Side-chain replacements in a minibinder against a Hahella DUF1566 domain-containing protein

Target, a DUF1566 domain-containing protein from an unclassified Hahella: MLFNVNKLLFLLAFSLASGAVAAQEACSSEVTPTSQFVLKGAEAYDTKTGLIWSRCSMGLTWREGSGCVGKVKISTLEGARHFAQLQGHGWRIPTIEELYSLVRKGCSEPAINAEVFPDVQDLGEGSPYWSETQVEEVPILYYFVDFMTGDIDGHTARFPLALRLVREKDTLEN

Starting minibinder: MKLTAEELDRLAGEIDDLSASLTRAARAGDDSPAFRADKRKLRELFRITGENVSALFRKQFGISN

Co-folded model of the target and the binder:
């Protein structure tokens, strides 16, 4: 019987990889803190960027006292554009820079301020959200953010992802 | 794994085709071992894509993660 002993001994040769890995940044509530946002019903005004975010992802509806209710929907990029058009009032798909500004670096599950955006959840393979920004070197891809990890990746426009809308402040000088 | 833009473009086309094929198979009620193997392949293609697109993002925008 050939076996066992040889197999066990060789597993020890491993590594270790180094503990000298760069330390991961610790998750901190000081990154993208709740105090950065002014919350008003279904909307979050981000004082750092001047943008207004919907607190409810596509498929959810704001209910006073209950927050965002319903089921998060996923859509192709074309469906996401159509949804944004139906909302009107300057609501649009964010650029990748705008969307990435919501990430809490060093945090995961989710990598976003859950007090401001409590609707982010694992959709089976992470929580990927559309941006309108094309990957310049690979134009068939559009950037997205996975809000379970905070990572940026790219997807083809026909694959369905989640959507969080953004808008500028009203041009009437509120 | 470090891919060129041309290799990433071919990978993205493969992802698009496999996603469409898996969607048709799922609507037809397929849950065979071959269907499940294709789902695992799609997951691996996304992982490889992410390792490379993150670097392109940093290059395009001058931003770390």
């Amino acid at each position: 019987m050939l076996f066992n002993v040889n197999k066990l001994l060789f597993l020890l040769a491993f590594s270790l990889a180094s503990g000298a890995v760069a330390a991961q940044e610790a998750c901190s509530s000081e990154v993208t803190p709740t105090s950065q946002f002014v919350l008003k019903g279904a909307e979050a005004y981000d004082t750092k960027t001047g943008l207004i975010w919907s607190r409810c992802s596509m498929g959810l509806t704001w209910r006073e006292g209950s927050g965002c209710v319903g089921k998060v929907k996923i859509s192709t990029l074309e469906g996401a554009r159509h949804f944004a058009q139906l909302q009107g009032h300057g609501w649009r798909i964010p650029t990748i820079e705008e969307l990435y500004s919501l990430v809490r670096k060093g945090c995961s599950e989710p990598a976003i301020n859950a007090e401001v955006f409590p609707d982010v959840q694992d959709l089976g393979e992470g929580s990927p959200y559309w941006s309108e920004t094309q990957v310049e070197e690979v134009p068939i891809l559009y950037y997205f953010v996975d809000f379970m990890t905070g990572d940026i990746d790219g997807h083809t426009a026909r694959f369905p992802l989640a959507l969080r809308l953004v808008r500028e402040k009203d041009t009437l000088e509120n | 794994m470090k891919l060129t833009a041309e290799e990433l473009d071919r990978l993205a086309g493969e992802i698009d085709d496999l996603s469409a094929s898996l969607t048709r198979a799922a609507r037809a009620g397929d849950d065979s071992p071959a269907f499940r193997a294709d789902k695992r392949k799609l997951r691996e293609l996304f992982r490889i894509t992410g390792e490379n697109v993150s670097a392109l993002f940093r290059k395009q925008f001058g931003i770390s993660n």

The binder has 65 residues, so every higher number below belongs to the target. Its first helix lies against target residues Val138, Leu141, Thr156, Arg158 and Phe159. Its second crosses strand residues Tyr143 and Ile152 to His155, and reaches Ile96, Glu97 and the loop around Glu137. All structures and effects on binding are computed predictions, not measurements. Each candidate is made from and compared with the working design, the best so far.

The first candidate carries Arg43Asn and Thr49Tyr. Arg43 has no steady target contact, and Thr49 grazes Asp153. Predicted binding is greatly reduced, and no reliable complex emerges. Tyrosine may be too bulky beside the target strand, though its effect cannot be separated from that of Asn43.

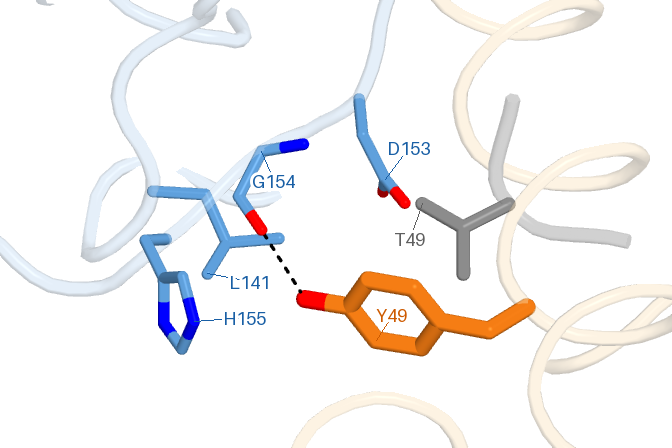
Thr49Tyr near target Asp153, Gly154 and His155, with the old side chain in gray, the new one in orange and target residues in blue. Only one of the repeated predictions is pictured each time, with dashes for its possible hydrogen bonds; the discussion ignores those that don't recur across predictions.

The next candidate combines Asp9Thr, Ala12Gly and Phe46Lys. Asp9 lies at the edge of Val138 and Ile140, Ala12 rests on Leu141, and Phe46 sits against His155 and Phe159. Predicted binding is greatly improved, and this becomes the working design. Thr9 packs against Ile140, while Gly12 only skims Leu141 and Thr156. Lys46 keeps the old contacts and adds a salt bridge to Glu125. Lysine plausibly suits this spot because its hydrocarbon stem can lie against rings while its charged tip reaches an acid, but credit belongs to the set.

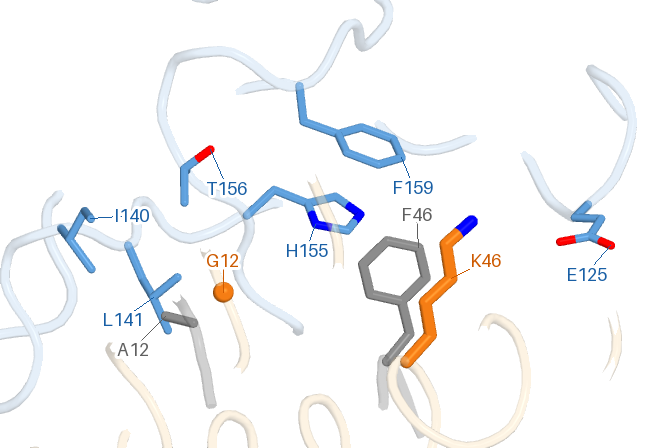
Phe46Lys and Ala12Gly with target Glu125, Leu141, His155, Thr156 and Phe159.

Phe61Leu and Asn65Asp alter the binder's C-terminal end, where Phe61 covers Ile96, Glu97 and Tyr143 and Asn65 brushes Tyr100 and Lys105. The pair reduces predicted binding and is dropped. Leu61 retains only Glu97, and Asp65 has no lasting partner. The smaller leucine probably leaves hydrophobic surface uncovered.

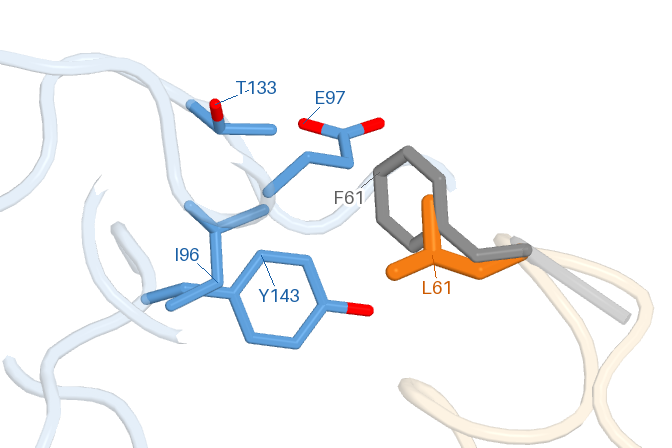
Phe61Leu with target Ile96, Glu97 and Tyr143.

Thr49Ser, Phe57Leu and Asn65Trp are tried together. Thr49 and Asn65 touch the target lightly, whereas Phe57 nestles among Ile96, Tyr100, Tyr143 and Ile152. Predicted binding is reduced. Ser49 remains marginal, and Leu57 loses Ile96 and Tyr100. Trp65 gains Glu97, Tyr100 and Ile152, but this added packing at the tail apparently cannot offset a less well filled pocket at 57.

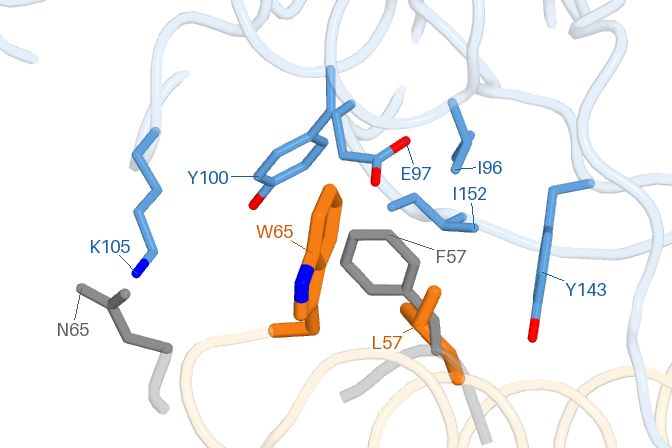
Phe57Leu and Asn65Trp with target Ile96, Glu97, Tyr100, Tyr143 and Ile152.

Ser19Trp and Lys59Arg replace a serine resting on Phe159 and a lysine paired with Glu137. Predicted binding is essentially unchanged, so the working design stays. Trp19 extends to Pro160, and Arg59 preserves the salt bridge, as expected of another long, basic side chain. The extra surface at 19 brings no evident benefit.

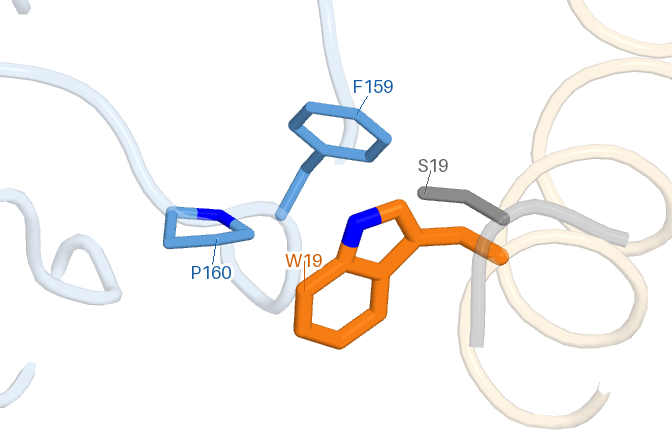
Ser19Trp with target Phe159 and Pro160.

Another candidate contains Arg43Met, Val53Ala and Leu56Lys. In the working design, Arg43 forms a salt bridge with Glu125, Val53 sits on Tyr143, Asp153 and Gly154, and Leu56 meets Val135. Here predicted binding is sharply reduced. Met43 touches Glu125 without pairing charges, Ala53 hardly reaches the strands, and Lys56 still lies on Val135. The binder also loses the Lys59 bridge to Glu137 and the Phe61 contact with Tyr143. Lost charge pairs and a gap at 53 could both contribute.

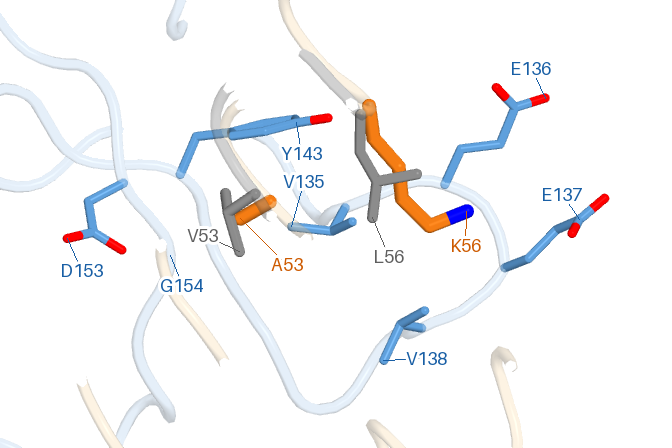
Val53Ala and Leu56Lys with target Val135, Glu137, Tyr143, Asp153 and Gly154.

Ser19Met, Val53Tyr and Phe57Trp enlarge the side chains facing, respectively, Phe159, the Tyr143 and Asp153 surface, and the pocket between Ile96 and Ile152. Predicted binding is greatly reduced, with no dependable placement of the binder. Since tryptophan was tolerated at 19, crowding at 53 or 57 is the likelier cause.

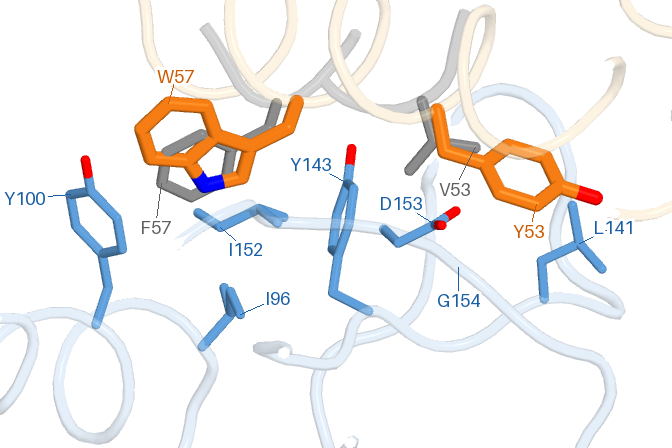
Val53Tyr and Phe57Trp with target Ile96, Tyr100, Tyr143, Ile152 and Asp153.

Asp17Lys changes a residue with no stable target contact, and Val53Ile adds a carbon to the valine on Tyr143, Asp153 and Gly154. The result is reduced predicted binding. Lys17 also stays clear of the target, while Ile53 gains Val135 and Leu141 but leaves Gly154. Even modest growth at 53 may disturb how the helix sits, although the charge reversal at 17 could matter too.

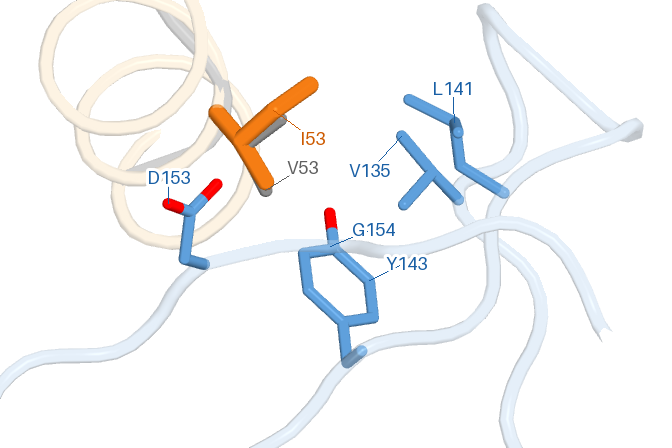
Val53Ile with target Val135, Leu141, Tyr143, Asp153 and Gly154.

Asp16Tyr is paired with Leu56Trp. Asp16 packs against and hydrogen-bonds to Thr156, and Leu56 touches Val135. Predicted binding is greatly reduced. Tyr16 moves to Phe159 and Pro160, and Trp56 spreads over Val135, Glu137 and Val138, with a backbone hydrogen bond to Tyr143. Binder residues Ile15 and Lys46 lose Phe159. The contacts alone do not explain so large a decline.

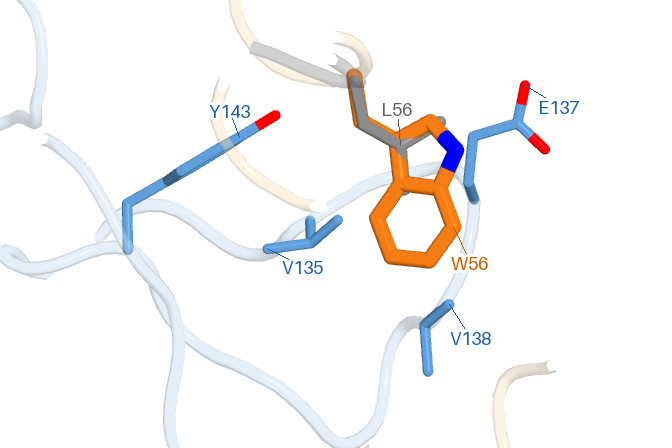
Leu56Trp with target Val135, Glu137, Val138 and Tyr143.

Asp16Tyr is next combined with Thr49Asn, replacing the aspartate bonded to Thr156 and the threonine that skims Asp153 and Gly154. Predicted binding is improved, and both replacements enter the working design. Tyr16 lies against Arg158 and Phe159, although Ile15 and Lys46 again stop packing against Phe159. Asn49 hydrogen-bonds to Asp153 and the Gly154 backbone, suggesting that a short amide matches the polar groups of this strand. Because Tyr16 appears in both candidates, the previous decline probably reflects Trp56, the absence of Asn49, or both.

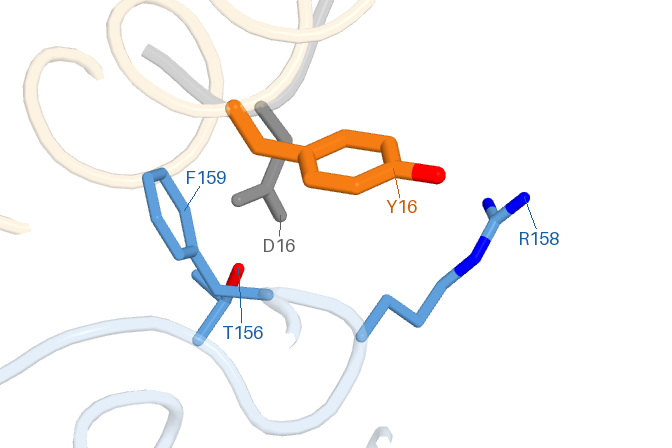
Asp16Tyr with target Thr156, Arg158 and Phe159.

Leu56Val, Phe57Trp and Phe61Leu act on the end of the second helix. Leu56 contacts Val135 and Glu137, Phe57 occupies its pocket, and Phe61 covers Ile96 and Glu97. Predicted binding is severely reduced, and the complex cannot be modelled with confidence. Both candidates containing Trp57 behave this way, consistent with a pocket too small for an indole, though neither isolates it.

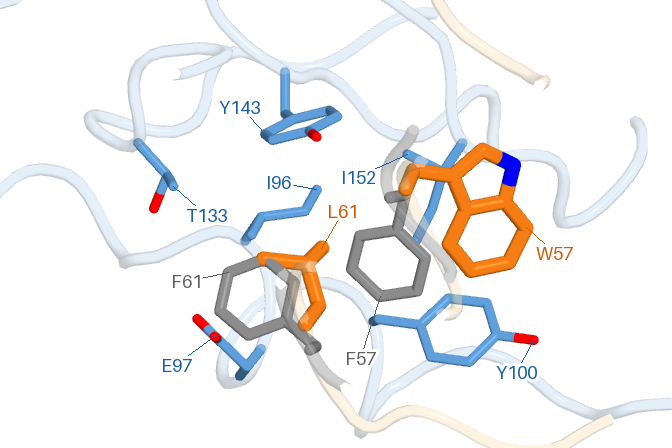
Phe57Trp and Phe61Leu with target Ile96, Glu97, Tyr100, Tyr143 and Ile152.

Gly50Pro and Val53Leu replace a glycine just touching Ile152 and Asp153 and the valine on Tyr143 and Asp153. A large reduction in predicted binding follows, with no trustworthy bound structure. Proline lacks the backbone NH that a helix needs and may distort this one, while leucine may overfill the space at 53.

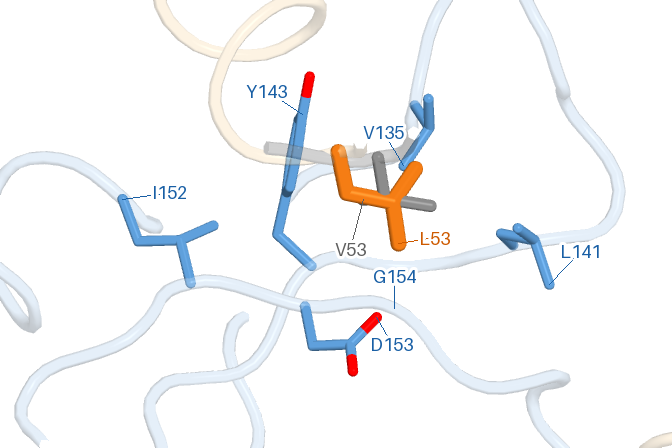
Val53Leu with target Tyr143, Ile152, Asp153 and Gly154.

Lys59Tyr and Phe61Tyr change the lysine bridged to Glu137 and the ring on Ile96 and Glu97. Predicted binding is about unchanged, and neither is kept. Tyr61 preserves the ring's contacts, whereas Tyr59 has no steady partner and binder Leu56 lets go of Val135 and Glu137. The salt bridge at 59 thus seems dispensable in this setting.

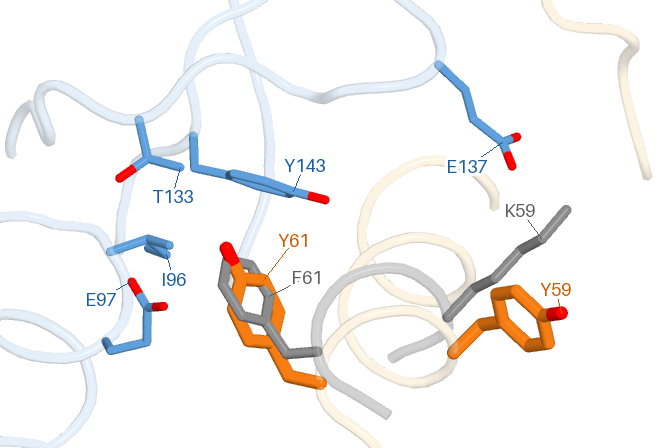
Phe61Tyr and Lys59Tyr with target Ile96, Glu97 and Glu137.

Ile15Val shortens a residue grazing His155 and Phe159, and Tyr16Phe removes the hydroxyl from the ring on Arg158 and Phe159. Together they leave predicted binding practically unchanged and are not adopted. Both new residues keep the old contacts, which suggests that position 16 works through its ring and has little need of the hydroxyl.

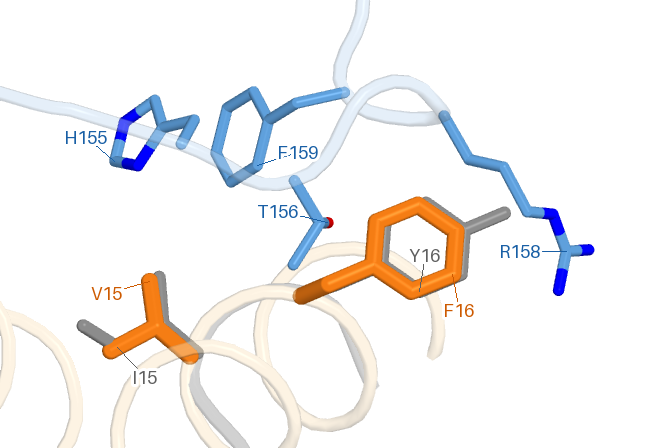
Tyr16Phe and Ile15Val with target His155, Arg158 and Phe159.

Ala5Val, Ile15Leu and Asn49Gln come next. Ala5 lightly touches Glu137 and Val138, Ile15 is similarly peripheral, and Asn49 bonds to Asp153 and the Gly154 backbone. Predicted binding is greatly reduced. Val5 packs against Glu137, and Leu15 only brushes Phe159. Gln49 keeps the backbone bond but loses Asp153, so its extra methylene may put the amide out of position.

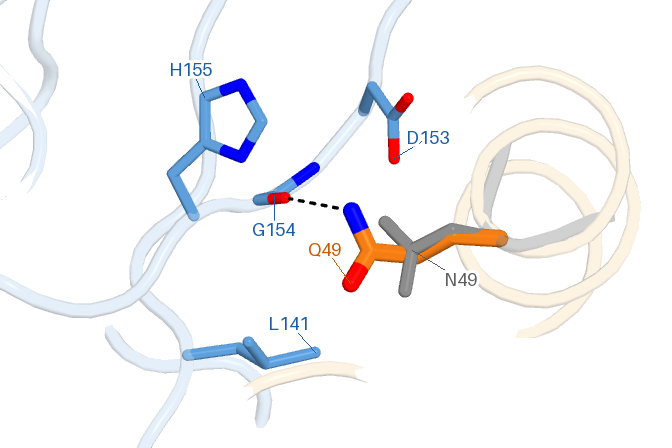
Asn49Gln with target Asp153, Gly154 and His155.

Asn49His changes the same hydrogen-bonding asparagine, and Ser54Ala a serine at the fringe of Ile152. For this pair, predicted binding is strongly reduced. His49 keeps Asp153 but loses the Gly154 backbone, Ala54 stays marginal, and binder Leu8 leaves Val138. Taken with the glutamine result, this suggests that position 49 does best when it reaches both partners.

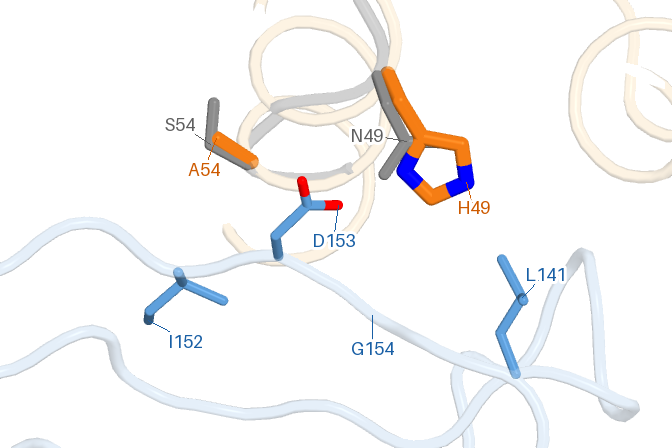
Asn49His and Ser54Ala with target Ile152, Asp153 and Gly154, the old binder laid onto the new pose.

Gly12Asn and Phe61Tyr replace the glycine skimming Leu141 and Thr156 and the phenylalanine on Ile96 and Glu97. Predicted binding is essentially unchanged, and the working design stands. Asn12 packs against Leu141 and Thr156 and hydrogen-bonds to His155, while Tyr61 adds a hydrogen bond to Glu97. Contacts shift along the first helix, with Thr9 leaving Ile140 and Ser19 leaving Phe159, so gains and losses may cancel.

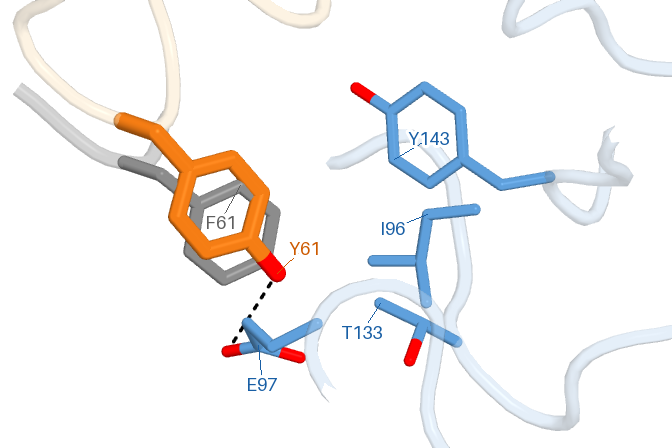
Phe61Tyr with target Ile96, Glu97 and Tyr143.

The best design overall carries Asp9Thr, Ala12Gly, Asp16Tyr, Phe46Lys and Thr49Asn. Its interface is modelled with confidence, and its predicted binding is greatly improved over the start.

Final minibinder: MKLTAEELTRLGGEIYDLSASLTRAARAGDDSPAFRADKRKLRELKRINGENVSALFRKQFGISN

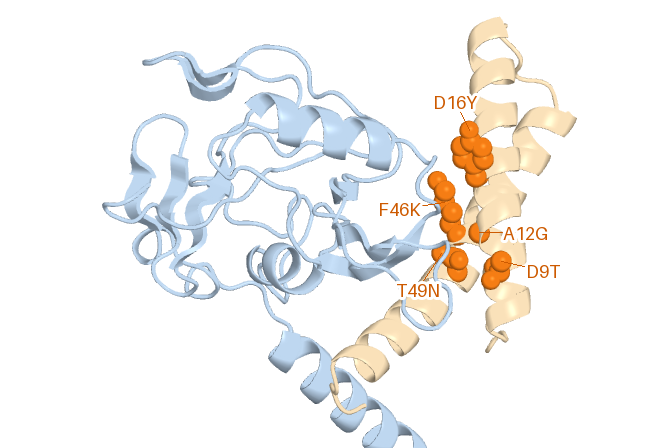
The whole final complex, with the target in pale blue, the binder in pale orange and side chains that differ from the start as orange spheres.

Although replacements were always tested in groups, the predictions favor a closely fitted second helix. They favor valine at 53 against Tyr143 and Asp153, leucine at 56 against Val135 and Glu137, and phenylalanine at 57 among Ile96, Tyr100, Tyr143 and Ile152. Position 61 suits phenylalanine or tyrosine over Ile96 and Glu97. The preferred polar partners are asparagine at 49 for Asp153 and the Gly154 backbone, and lysine at 46 for Glu125. Gln60, never varied, hydrogen-bonds to Tyr143 and the backbone of Gln134 and Glu136. On the first helix, the favored arrangement has Leu8 on Val138, Thr9 on Ile140 and an aromatic ring at 16 against Arg158 and Phe159, while positions 12, 19 and 59 appear more permissive. The predictions argue against resizing 53 or 57, tryptophan at 56, leucine at 61, side chains larger than asparagine at 49, and proline within the second helix. On this surface, extra contacts alone do not reliably improve predicted binding.